# Side-chain edits in a nanobody modelled against a peptidoglycan hydrolase

The target was a peptidoglycan hydrolase, possibly one domain of a larger protein, with the sequence: MNLKLQRFSDNGQATIGLIFIGNTFECFSLEDTFNEPKVYGKTRIPSGKYEILLRRGSPMSNRYDARYDFHDGMLWLQNVENFKWVYMHVGGDEDDTDGCVLVGRNCLTGNGYNINGSVLAYKKLYQKVYAKLIASEKVYIEII

The binder was a nanobody (VHH) of 112 residues, with the starting sequence: EVQLVESGGGLVQAGGSLRLSCVASGITIGSNTMAWYRQPPGNERDWVATIAGDLPVYADSVKGRFTVSRDNAKNTLYLQMNSLEPEDTATYYCWDLDDEIWGQGTLVTVSS

Structure prediction before any mutation:
């Protein structure tokens, strides 16, 4: 399974993108802005191709697994330069991430960058990716 | 019955313009995330544009030429296509992300 995150707008605080599964649009993404060098808590991860694995037993995994009936471990991006524990997860704006990829059904630009419908978008994306991972299929996300 | 119906396709000369319409029935599109896709003859279906709430986003190949918009009073999504090129020849599909519904498509042919 190949995901594509196509970044399309960065307002100097947050980056909004489009997530595709193959050629089909799935949801919006929100990340921090670009910074070089890295500014802790305010920097998006580098562009590149990352494998996604399940991470079980972490503090965030335990919270999500308890909160959501569909959840069994976090979607965890591998080998992200200068970042640890990069997940895809729920949230509304750049204050909800330190480099993780937030997902949403809609995005708004009128008063800072925001996404909404994050739980529903996360559930739909998670279930598709999780089904592949438990079937031992490799899943990648290409961020561009 | 819930459906999306595209219209406004046809034959146009290169450099011309068309406006596609996608009328929803059985649902209200409101601020739903809506998209346009196109399938060139013998090829896969390609993303063209998305509108999410008030934010339009375009594929690089159509930026500056195409405009996506909606009219909630008419429950209709639009794609205004300007400066058409032969490479824009495709069947164009409307998609509602929130309801997971595809339209049946409308054919656009751009002749040189």

Residues are numbered sequentially along each chain, without an antibody numbering scheme. The site on the target comprised strand residues Gln6, Phe8, Leu18, Phe20, Thr24, Phe25, Glu26, Phe28, Arg105, Asn106 and Cys107, loop residues Asn23 and Thr109, and helix residues Lys124 and Lys128. It thus combined aromatic and aliphatic side chains with polar and charged ones.

All structures and binding effects described here came from computation, and none was measured. Each trial edited the best design so far, called the template, and was compared with it. The first template was the starting nanobody, which could not be placed on the target with confidence.

## Trial 1. Thr33 to Leu

The first edit changed Thr33 to Leu in the binder's CDR1. With the template's position uncertain, the threonine had no known partners. Within the binder, this change decreased the predicted affinity for the target.

The variant also lacked a reliable placement, so no contacts could explain the result. Thr33 was retained.

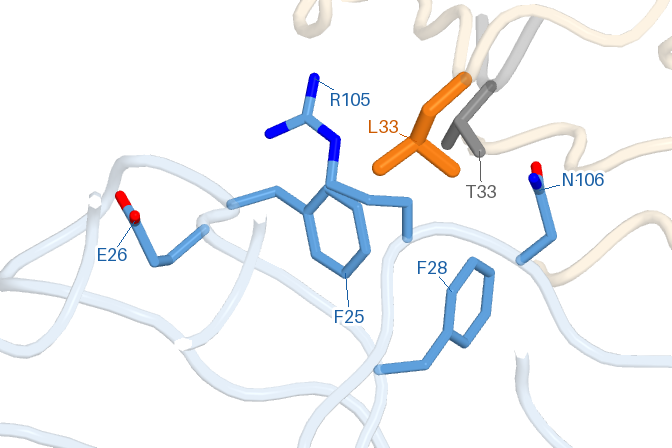
The Thr33 to Leu edit near target Phe25, Glu26, Phe28, Arg105 and Asn106, with the old side chain in gray, the new one in orange and target residues in blue. Only one of the repeated predictions is pictured each time, with dashes for its possible hydrogen bonds; the discussion ignores those that don't recur across predictions.

## Trial 2. Ala52 to Ser

In CDR2, Ala52, which likewise had no assignable contacts, was changed to Ser. What this edit produced, where the target was concerned, was far tighter predicted binding.

The nanobody now took up a defined position. Ser52 packed against target Phe28 and formed hydrogen bonds with target Asn106 and the backbone of Cys107. The added hydroxyl probably satisfied these polar groups at little cost in space. This variant became the template.

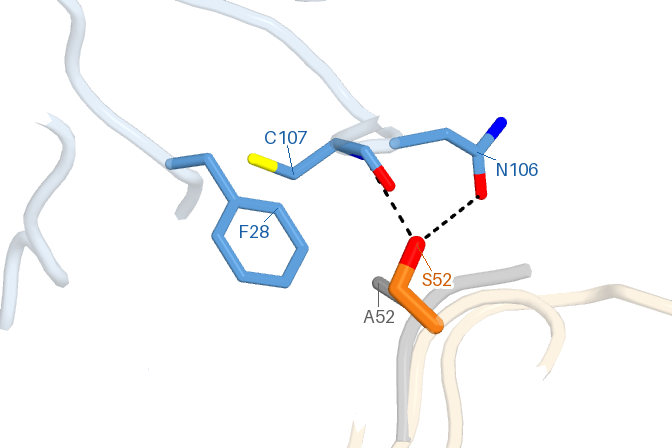
The Ala52 to Ser edit with target Phe28, Asn106 and Cys107.

## Trial 3. Ser31 to Met, Ser52 to Leu and Val57 to Ile

This trial changed Ser31 to Met in CDR1, and Ser52 to Leu and Val57 to Ile in CDR2. Ser31 had only grazed target Asn106, Ser52 had engaged target Phe28, Asn106 and Cys107, and Val57 had rested on target Phe8 and Leu18. Engineered into the template, these mutations greatly loosened modelled binding.

The complex lost its defined arrangement. Replacing the Ser52 hydroxyl with a bulky hydrocarbon was a plausible cause, but the edits could not be separated. None was kept.

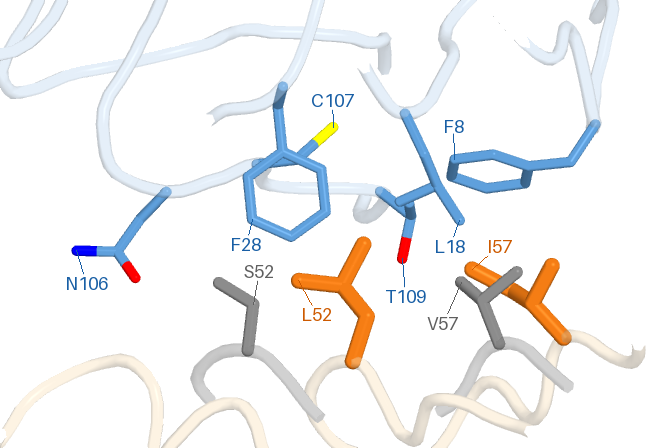
The Ser52 to Leu and Val57 to Ile edits with target Phe8, Leu18, Phe28, Asn106, Cys107 and Thr109.

## Trial 4. Asn32 to Gly, Thr50 to Asn and Glu100 to Asn

The edits were Asn32 to Gly in CDR1, Thr50 to Asn in CDR2 and Glu100 to Asn in CDR3. Asn32 had brushed target Asn106, and Thr50 had packed against target Phe25. Glu100 had formed salt bridges with target Lys124 and Lys128 while lying near the like-charged Glu26. Together, the changes sharply decreased the predicted affinity.

No dependable placement remained. Lost charge pairing, poorer aromatic packing or a more flexible CDR1 could each have contributed. The template was unchanged.

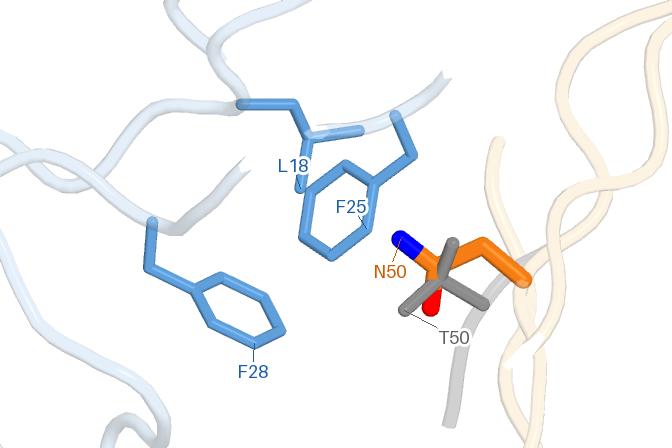
The Thr50 to Asn edit with target Leu18, Phe25 and Phe28.

## Trial 5. Thr33 to Val

Thr33 was changed to Val, exchanging a hydroxyl for a methyl group in CDR1. The threonine had packed against target Phe25 and Phe28 and hydrogen-bonded to target Asn106 and the backbone of Arg105. The edit produced weaker predicted binding.

Val33 made only glancing contact with target Phe28, Arg105 and Asn106. In the binder's CDR3, Trp95 came off target Phe25, Leu97 came off target Arg105, and Glu100 no longer lay close to target Glu26. In this template, the hydroxyl apparently helped to seat both loops. Thr33 was kept.

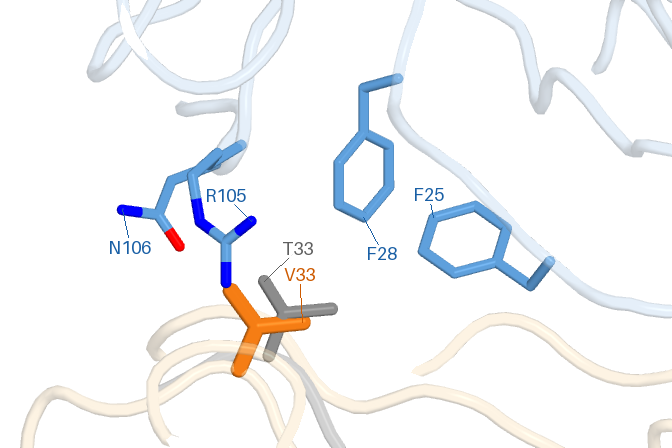
The Thr33 to Val edit with target Phe25, Phe28, Arg105 and Asn106.

## Trial 6. Ser52 to Gln

Ser52, lying against target Phe28 and hydrogen-bonded to Asn106 and the Cys107 backbone, was changed to Gln. Introduced into the template, this mutation greatly loosened computed binding.

The binder could no longer be positioned reliably. Glutamine can form hydrogen bonds, but its longer side chain probably carried the polar group beyond the partners that serine had reached. The edit was discarded.

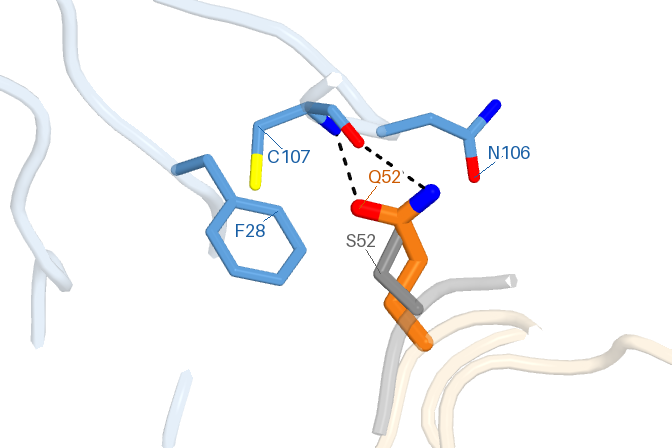
The Ser52 to Gln edit with target Phe28, Asn106 and Cys107.

## Trial 7. Ser52 to Thr

The same serine, with its contacts to target Phe28, Asn106 and Cys107, was next changed to Thr. Within the binder, this change markedly decreased the expected affinity for the target.

The model gave no trustworthy arrangement, although the hydroxyl was still present. Threonine's extra methyl group may have crowded the site or turned the hydroxyl away from its partners. Ser52 remained.

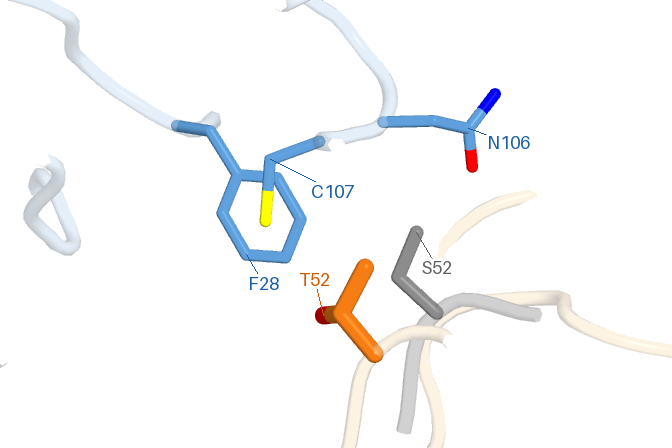
The Ser52 to Thr edit with target Phe28, Asn106 and Cys107.

## Trial 8. Asn32 to Gln

Asn32 in CDR1, which had only light contact with target Asn106, was lengthened to Gln. What the edit produced was essentially unaltered predicted binding.

Gln32 touched the same residue just as lightly, and binder Asp98 gained packing against target Arg105 without evident benefit. Position 32 seemed peripheral to the interface, and the template stood.

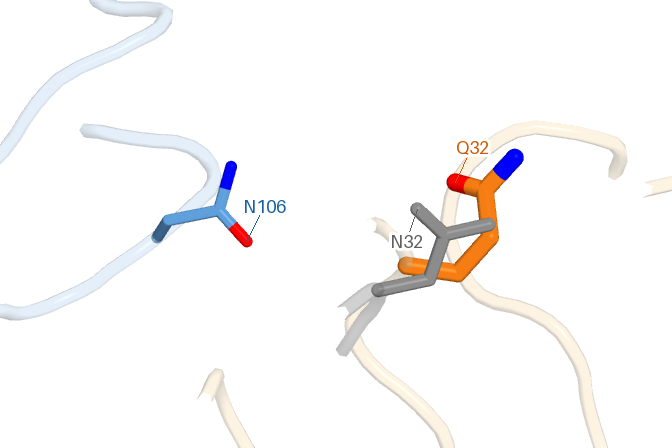
The Asn32 to Gln edit with target Asn106.

## Trial 9. Asn32 to Ser

Asn32 was then shortened to Ser, again altering the side chain that brushed target Asn106. Engineered into the template, the mutation roughly preserved modelled binding.

Ser32 kept the marginal contact. Tolerance of both longer and shorter polar residues suggested that little depended on this side chain's reach. The edit was not adopted.

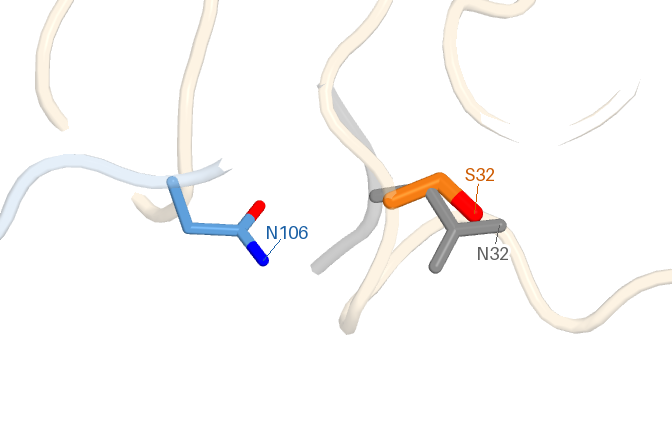
The Asn32 to Ser edit with target Asn106.

## Trial 10. Ile29 to Val, Thr33 to Val and Leu97 to Ala

This trial changed Ile29 to Val and Thr33 to Val in CDR1, and Leu97 to Ala in CDR3. Ile29 had no persistent target contact, whereas Thr33 had engaged target Phe25, Phe28, Arg105 and Asn106. Leu97 had packed against target Phe25 and Arg105, with a backbone hydrogen bond to the latter. In combination, the changes increased the predicted affinity.

Val29 stayed clear of the target, and Val33 packed against target Phe25 and Arg105. Ala97 remained on Phe25, while its backbone now bonded to target Lys124. Binder Tyr37 gained a hydrogen bond to the backbone of target Asn23, and binder Trp95 met target Thr24, although Ser52 lost its bond to the Cys107 backbone.

Because Val33 alone had been unfavorable, its effect appeared to depend on the accompanying edits. The smaller residue at 97 may have let the binder settle differently, but no single edit could be credited. All three entered the template.

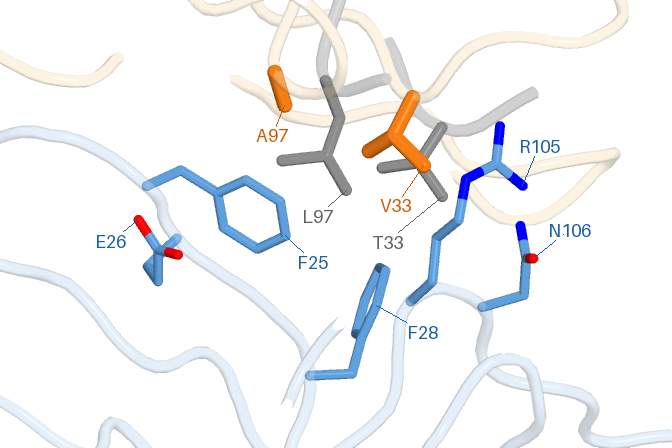
The Thr33 to Val and Leu97 to Ala edits with target Phe25, Glu26, Phe28, Arg105 and Asn106.

## Trial 11. Glu100 to Arg

Changing Glu100 to Arg reversed a charge in CDR3. The glutamate had paired with target Lys128 while sitting near target Glu26. The result was weaker predicted binding.

Arg100 formed a salt bridge with Glu26 but now faced the positive Lys128. Binder Val33 also lost its packing against target Arg105, and Ala97 its backbone bond to target Lys124. The neighboring lysines probably made an acid the better fit, despite Glu26. Glu100 was retained.

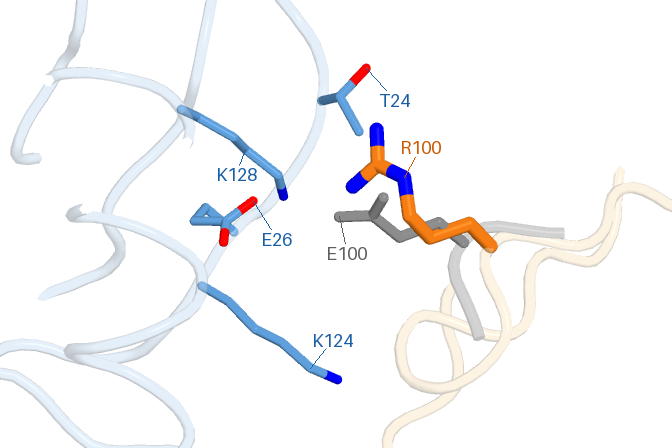
The Glu100 to Arg edit with target Thr24, Glu26, Lys124 and Lys128.

## Trial 12. Pro56 to Thr

Pro56 in CDR2, which had no lasting contact with the target, was changed to Thr. Built into the template, this mutation tightened computed binding.

Thr56 made no lasting contact either, and neighboring Leu55 lost its packing against target Thr109, so the contacts did not explain the gain. Removing proline's backbone constraint may have let CDR2 relax. The variant became the template.

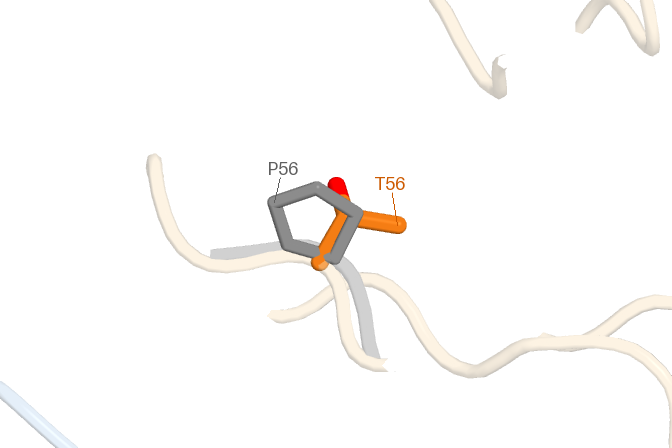
The Pro56 to Thr edit, with no target residue close enough to be drawn.

## Trial 13. Ser31 to Phe

Ser31 in CDR1, whose backbone by now hydrogen-bonded to target Arg105, was changed to Phe. Within the binder, this change did not appreciably alter the predicted affinity.

Phe31 kept the backbone bond and added packing against Arg105. That extra contact evidently contributed little, and Ser31 was kept.

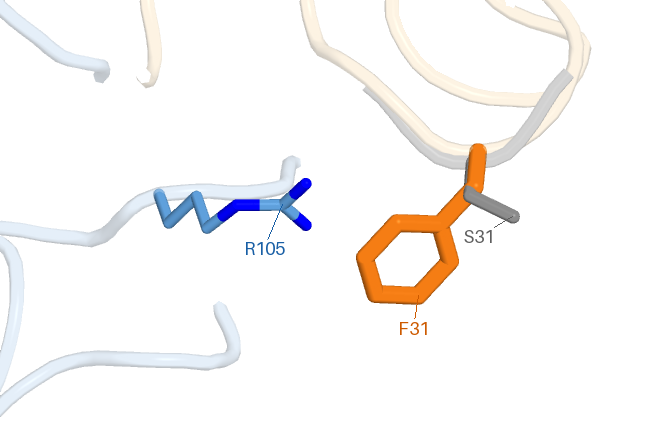
The Ser31 to Phe edit with target Arg105.

## Trial 14. Ser52 to Lys

Ser52, which still packed against target Phe28 and hydrogen-bonded to Asn106, was changed to Lys. What this edit produced was far weaker modelled binding.

Lys52 retained those interactions and also packed against Asn106, while binder Val33 gained contact with target Phe28. However, the lysine brought a positive charge close to target Arg105. Repulsion probably compounded the poor tolerance of larger residues seen earlier at this position. The edit was rejected.

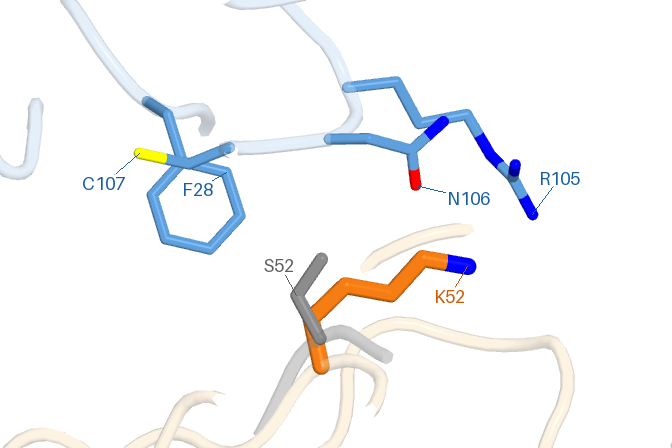
The Ser52 to Lys edit with target Phe28, Arg105, Asn106 and Cys107.

## Trial 15. Ser31 to Ala

Ser31, linked through its backbone to target Arg105, was changed to Ala. Engineered into the template, the mutation left predicted binding about the same.

Ala31 made the same hydrogen bond. A main-chain interaction would explain why serine, phenylalanine and alanine served similarly here. The template was unchanged.

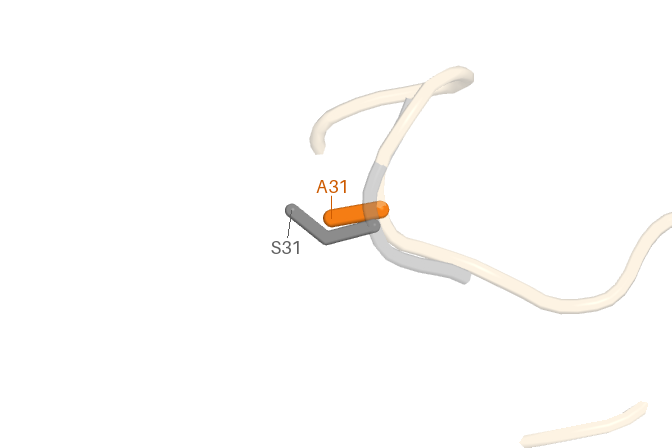
The Ser31 to Ala edit, with no target residue close enough to be drawn.

## The resulting design and what the target favored

The best design came from trial 12 and had the sequence: EVQLVESGGGLVQAGGSLRLSCVASGITVGSNVMAWYRQPPGNERDWVATISGDLTVYADSVKGRFTVSRDNAKNTLYLQMNSLEPEDTATYYCWDADDEIWGQGTLVTVSS

It carried Ile29 to Val, Thr33 to Val, Ala52 to Ser, Pro56 to Thr and Leu97 to Ala. Its interface was modelled with confidence, and it was predicted to bind far better than the starting nanobody.

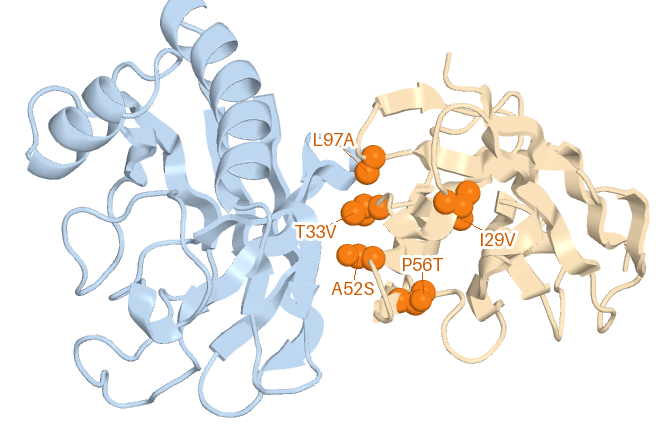
The whole final complex, with the target in pale blue, the binder in pale orange and the side chains that differ from the start as orange spheres.

The predictions favored a binder that covered the target's hydrophobic strands. Binder Val33, Thr50 and Ala97 packed against target Phe25, while binder Trp47, Leu55 and Val57 together covered target Phe8, Leu18, Phe20 and Cys107. Binder Tyr37 and Trp95 rested on target Thr24, and framework residues Tyr37, Glu44 and Arg45 hydrogen-bonded to target Asn23. Most of these binder positions were never varied alone.

The clearest preference was for serine at binder position 52, small enough to fit against target Phe28 and able to bond to Asn106. Acidic side chains suited CDR3, where Asp98 paired with target Arg105 and Glu100 with target Lys124 and Lys128. Threonine was preferred to proline at 56, and valine at 33 was favored only in company with Val29 and Ala97. Positions 31 and 32 tolerated the single substitutions tried. The predictions argued against enlarging residue 52, removing its hydroxyl, or placing a positive charge at 52 or 100 beside the target's basic residues.